The target is an archaeal transcriptional regulator of the PadR-like family.

Target sequence: MYDLTGFQRDLLYVVAGLDDPHGLAIKDELEDYYEKEIHHGRLYPNLDTLVEKGLIEKSQRDRRTNEYSTTRRGTREIEARTEWEAGDIDHDG

Starting binder sequence: PSNMTRSEVLREMLRLANLPGGDPDALRRLKRIVAEDAPRFSRREGILGAVIIRRAERKVAAQ

All structures and outcomes here are computed by a predictive model, and none has been measured in an experiment.

## Candidate 1: position 54

Q: The binder's Arg54, on helix 3, forms salt bridges with the target's Glu29 and Asp32. What follows from changing arginine 54 to tyrosine?

A: Predicted affinity decreases relative to the starting design, which remains the current lead. The model cannot place this candidate reliably, perhaps because neutral tyrosine cannot replace the charge pairing.

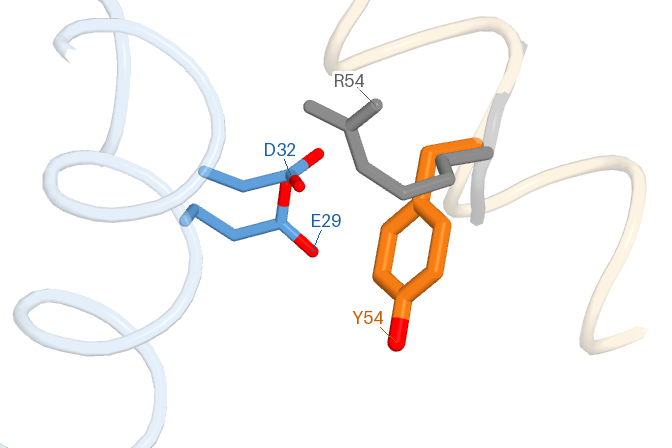
Arginine 54 to tyrosine is overlaid on the earlier pose, with the old side chain gray, the new one orange, and target Glu29 and Asp32 blue. Here and below, any dashes link polar atoms that lie close in one sampled model; the discussion ignores those that don't recur across predictions.

## Candidate 2: position 48

Q: The binder's Leu48, also on helix 3, rests against target Tyr13 and Ala16. How does leucine 48 to alanine fare?

A: The predicted effect is negative, and no dependable pose emerges. Alanine is probably too short to cover this hydrophobic patch.

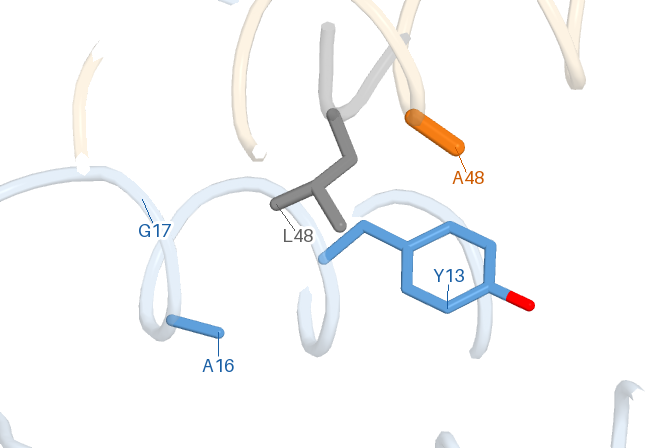
Leucine 48 to alanine is shown with target Tyr13, Ala16 and Gly17.

## Candidate 3: position 55

Q: Binder Arg55 hydrogen-bonds to the backbone of target Gly17, touches Leu18 and forms a salt bridge with Asp19. What does arginine 55 to phenylalanine do?

A: It decreases predicted affinity and leaves the binder's placement uncertain. Phenylalanine can make neither polar interaction, which may explain the loss.

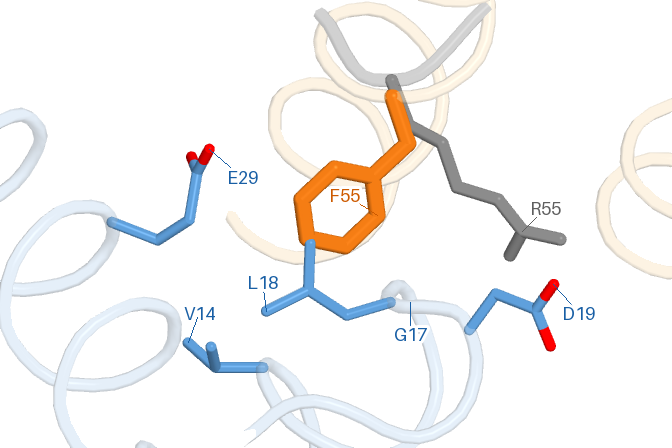
Arginine 55 to phenylalanine is overlaid on the earlier pose near target Gly17, Leu18 and Asp19.

## Candidate 4: position 48

Q: With binder Leu48 lying against target Tyr13 and Ala16, what is the effect of leucine 48 to tryptophan?

A: The predicted effect is negative. No convincing complex is modelled, possibly because the double ring is too bulky for this spot.

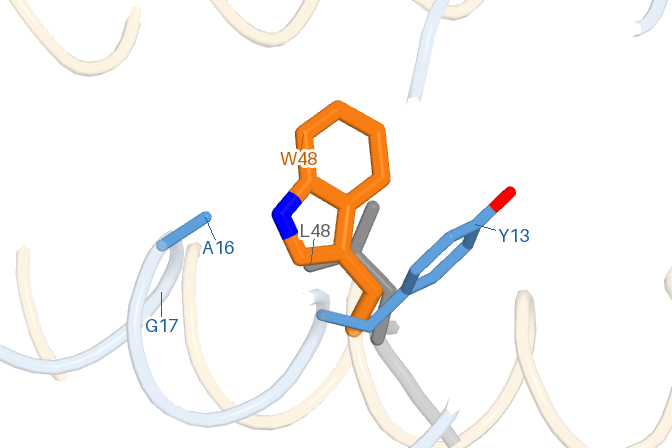
Leucine 48 to tryptophan appears beside target Tyr13, Ala16 and Gly17.

## Candidate 5: position 47

Q: Ile47, on the binder's helix 3, contacts target Asp10 and Tyr33. What comes of isoleucine 47 to alanine?

A: Predicted affinity decreases, and the pose is unresolved. A lone methyl group likely offers too little surface to the target's aromatic ring.

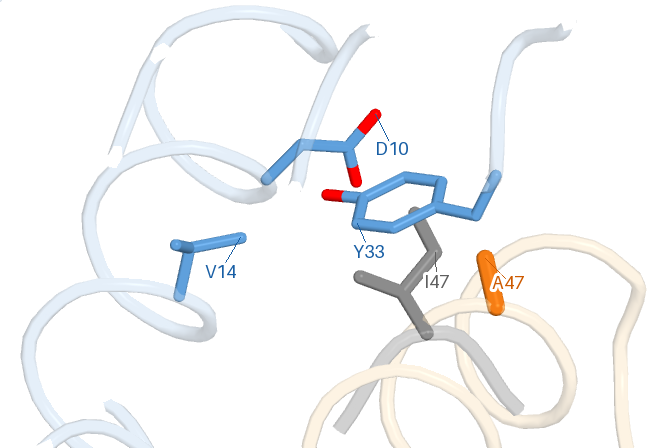
Isoleucine 47 to alanine is shown with target Asp10, Val14 and Tyr33.

## Candidate 6: position 6

Q: On helix 1, binder Arg6 forms a salt bridge with target Glu85 and touches Ala86. How does arginine 6 to leucine compare?

A: The predicted effect is positive, and this candidate becomes the current lead. Leu6 lies against target Arg81, while binder Leu10 loses contact with target Ile78. Nonpolar packing along the stem of Arg81 may be worth more than the old salt bridge.

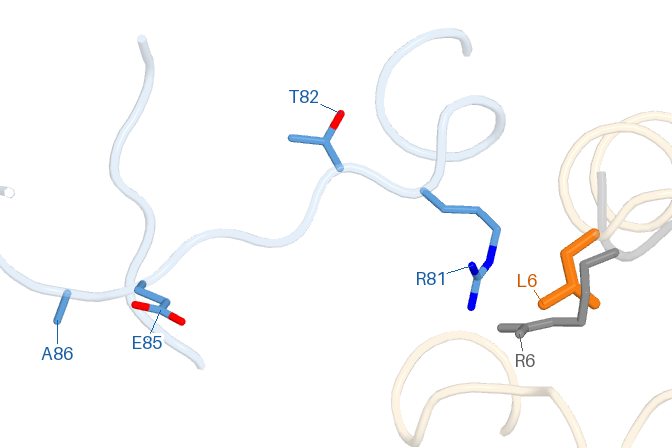
Arginine 6 to leucine appears with target Arg81, Glu85 and Ala86.

## Candidate 7: position 45

Q: In the current lead, Glu45 on helix 3 pairs with target Arg81 and sits near the like-charged Glu83. What happens with glutamate 45 to tyrosine?

A: Predicted affinity decreases sharply, and the model finds no reliable arrangement. The lost charge, the added bulk or both could be responsible.

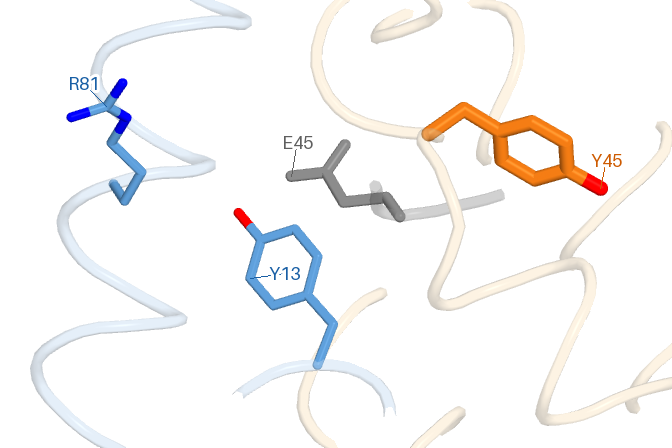
Glutamate 45 to tyrosine is drawn with target Tyr13 and Arg81.

## Candidate 8: position 44

Q: Binder Arg44 forms a salt bridge with target Asp10, hydrogen-bonds to the Gly6 backbone, and touches Tyr13 and the like-charged Arg9. What does arginine 44 to glutamine do?

A: Predicted affinity increases, so Gln44 joins Leu6 in the current lead. Glutamine still touches target Arg9 and Tyr13 and hydrogen-bonds to Asp10, plausibly keeping the fit while removing repulsion. Elsewhere, binder Arg11 gains a salt bridge to target Glu83, and binder Arg55 loses its bridge to target Asp19.

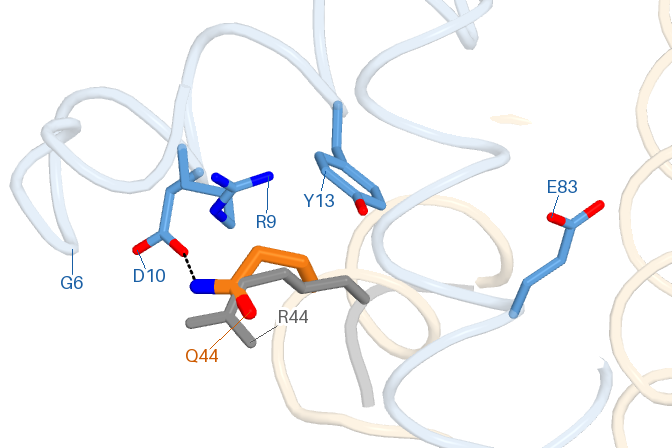
Arginine 44 to glutamine is shown among target Gly6, Arg9, Asp10 and Tyr13.

## Candidate 9: position 48

Q: The current lead's Leu48 still meets target Tyr13 and Ala16. How does leucine 48 to tryptophan fare in this background?

A: The predicted effect is strongly negative. Tryptophan keeps target Tyr13 but loses Ala16, and binder Glu45 loses a hydrogen bond to target Thr82. The large ring may prevent the helix from seating closely.

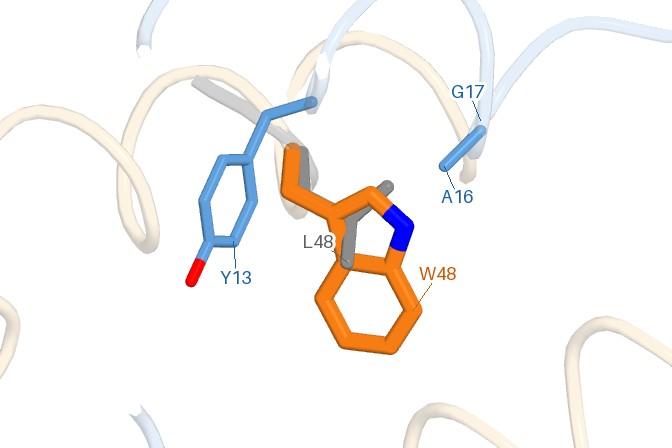
Leucine 48 to tryptophan is drawn with target Tyr13, Ala16 and Gly17.

## Candidate 10: position 48

Q: At that same contact with target Tyr13 and Ala16, what about changing the binder's leucine 48 to histidine?

A: A large decrease in predicted affinity follows, with no trustworthy pose. Taken with alanine and tryptophan, this polar ring suggests that the site prefers a medium-sized aliphatic side chain.

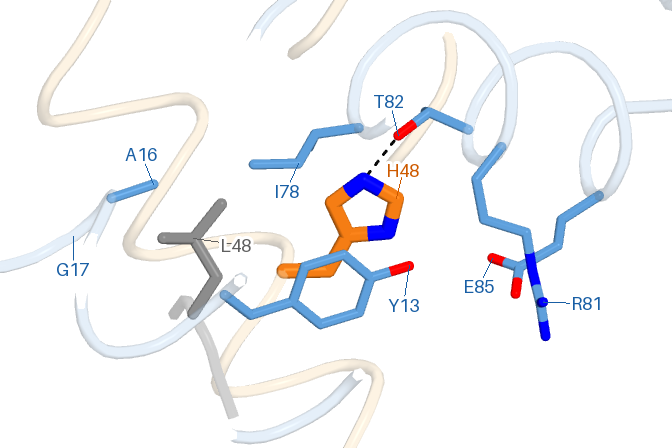
Leucine 48 to histidine appears with target residues including Tyr13, Ala16 and Gly17.

## Candidate 11: position 45

Q: Binder Glu45 now hydrogen-bonds to target Thr82, close to the negative charge of Glu85. What results from glutamate 45 to arginine?

A: The predicted effect is strongly negative, and the docking is uncertain. Although arginine might have paired with target Glu85, it may instead lose the hydrogen bond and repel target Arg81.

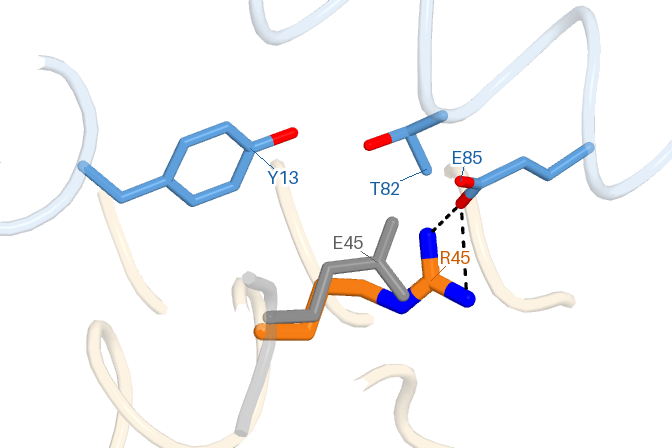
Glutamate 45 to arginine is shown with target Tyr13, Thr82 and Glu85.

## Candidate 12: position 47

Q: Binder Ile47 sits against target Asp10 and Tyr33. How does isoleucine 47 to leucine compare?

A: Predicted affinity is essentially unchanged, and the current lead keeps isoleucine. Leucine retains both contacts and reaches target Val14, while the backbones of binder residues 43 and 47 hydrogen-bond to target Tyr33. These additions bring no clear gain, so similar hydrophobic bulk seems to be what matters.

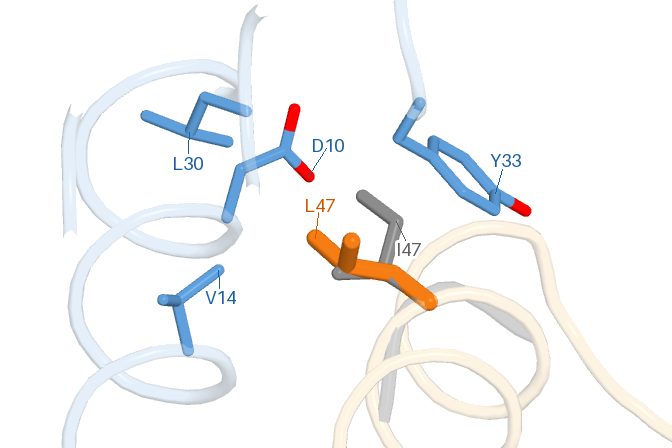
Isoleucine 47 to leucine appears among target Asp10, Val14, Leu30 and Tyr33.

## Candidate 13: position 45

Q: Binder Glu45 bonds to target Thr82 but lies near the like-charged Glu85. What does glutamate 45 to glycine do?

A: It greatly decreases predicted affinity. Glycine only grazes target Tyr13 and may also loosen the helix. All three replacements remove the carboxylate, suggesting that its polar contacts outweigh any nearby repulsion.

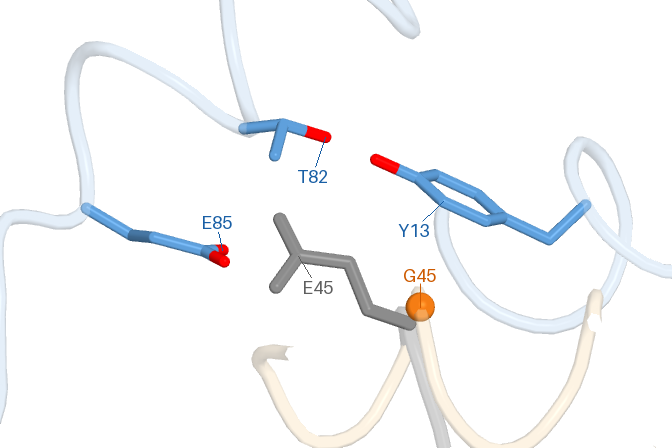
Glutamate 45 to glycine is drawn beside target Tyr13, Thr82 and Glu85.

## Candidate 14: position 11

Q: Arg11, on the binder's helix 1, forms a salt bridge with target Glu83. What follows from arginine 11 to methionine?

A: The predicted effect is negative. Methionine touches target Glu79, but an uncharged side chain probably suits this acidic stretch less well.

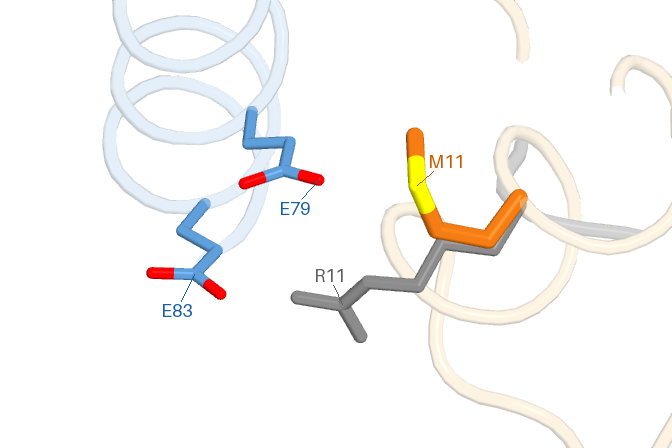
Arginine 11 to methionine is shown with target Glu79 and Glu83.

## Candidate 15: position 44

Q: Binder Gln44 contacts target Arg9 and Tyr13 and hydrogen-bonds to Asp10. How does glutamine 44 to isoleucine fare?

A: Predicted affinity decreases steeply, leaving no well-defined complex. Removing positive charge here is apparently not enough: arginine and glutamine both offer target Asp10 a polar partner, whereas isoleucine cannot.

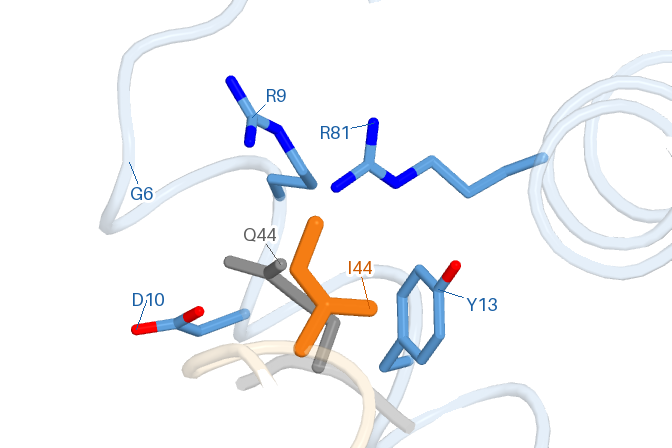
Glutamine 44 to isoleucine appears with target Arg9, Asp10 and Tyr13.

## Candidate 16: position 50

Q: Ala50, on the binder's helix 3, touches target Tyr33. What happens with alanine 50 to tryptophan?

A: The predicted effect is strongly positive, and Trp50 is carried into the current lead. Its ring spans target Glu29, Asp32 and Tyr33, likely covering surface that alanine cannot reach. Other contacts rearrange too: binder Leu6 and Leu10 settle against target Arg81, and binder Ser7 hydrogen-bonds to the backbone of target Glu79. The binder's Arg11 and Glu45 lose their links to target Glu83 and Thr82, respectively.

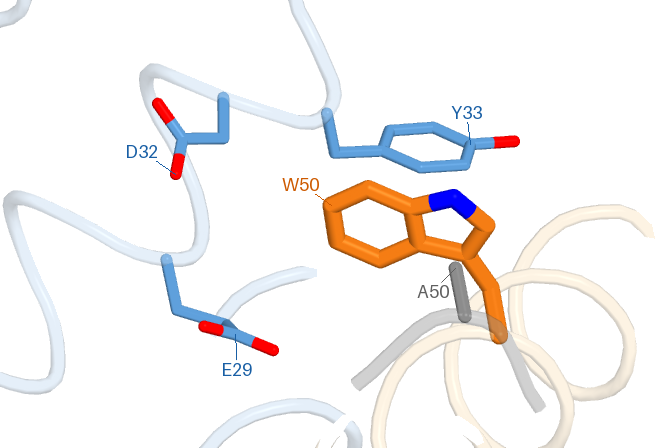
Alanine 50 to tryptophan is shown with target Glu29, Asp32 and Tyr33.

## Candidate 17: position 43

Q: Binder Arg43, on helix 3, forms a salt bridge with target Asp10. What is the effect of arginine 43 to isoleucine?

A: Predicted affinity decreases greatly. Isoleucine makes no consistent contact with the target, and the binder shifts position, suggesting that the salt bridge helps anchor the helix.

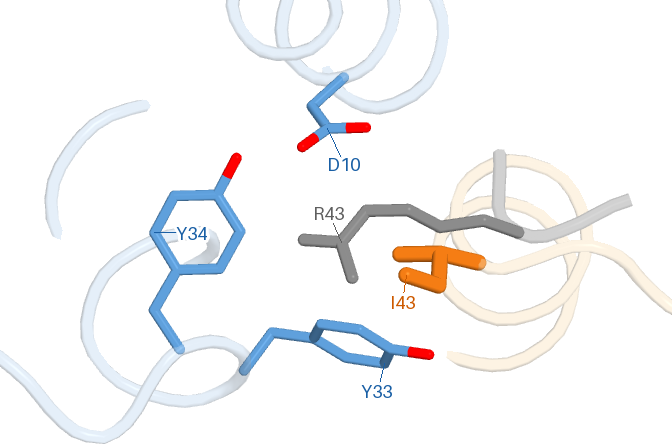
Arginine 43 to isoleucine is drawn near target Asp10, Tyr33 and Tyr34.

## Candidate 18: position 54

Q: In the current lead, Arg54 still pairs with target Glu29 and Asp32. What comes of arginine 54 to alanine?

A: The predicted effect is strongly negative, and the binder cannot be placed with confidence. Since both small alanine and large tyrosine fall short here, the missing charge is the likely cause.

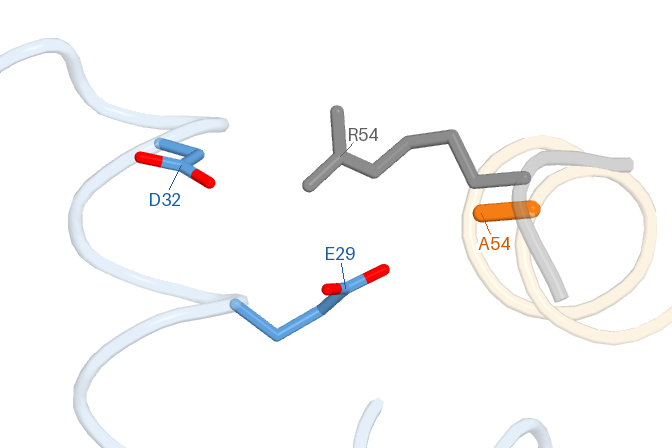
Arginine 54 to alanine is overlaid on the earlier pose beside target Glu29 and Asp32.

## What the predictions favor

Candidate 16 ranks best overall, with predicted affinity far above that of the starting design. It combines arginine 6 to leucine, arginine 44 to glutamine and alanine 50 to tryptophan.

Its sequence: PSNMTLSEVLREMLRLANLPGGDPDALRRLKRIVAEDAPRFSRQEGILGWVIIRRAERKVAAQ

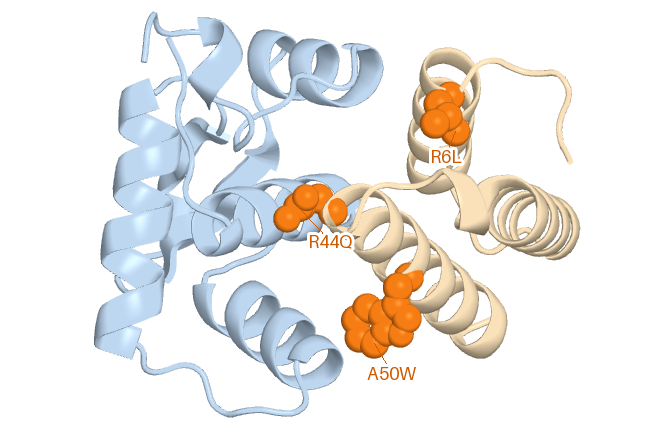
The whole complex shows the target in pale blue and the binder in pale orange, with side chains that differ from the start as orange spheres.

The binder's helix 3 carries most of the modelled interface. At its center, the predictions favor isoleucine or leucine at 47, leucine at 48 against target Tyr13 and Ala16, and tryptophan at 50 across target Glu29, Asp32 and Tyr33.

Around that core, they favor matched polar partners: arginine at 43 and neutral glutamine at 44 for target Asp10, glutamate at 45 for target Arg81 or Thr82, arginine at 54 for target Glu29 and Asp32, and arginine at 55 for the target's Gly17 backbone and adjoining loop. On helix 1, they prefer leucine at 6 against target Arg81 and arginine at 11 near target Glu79 and Glu83.

The predictions argue against trimming binder positions 47 or 48 to alanine, putting an aromatic ring at 48, giving up the polar group at 44, or removing the charges at 11, 43, 45, 54 and 55.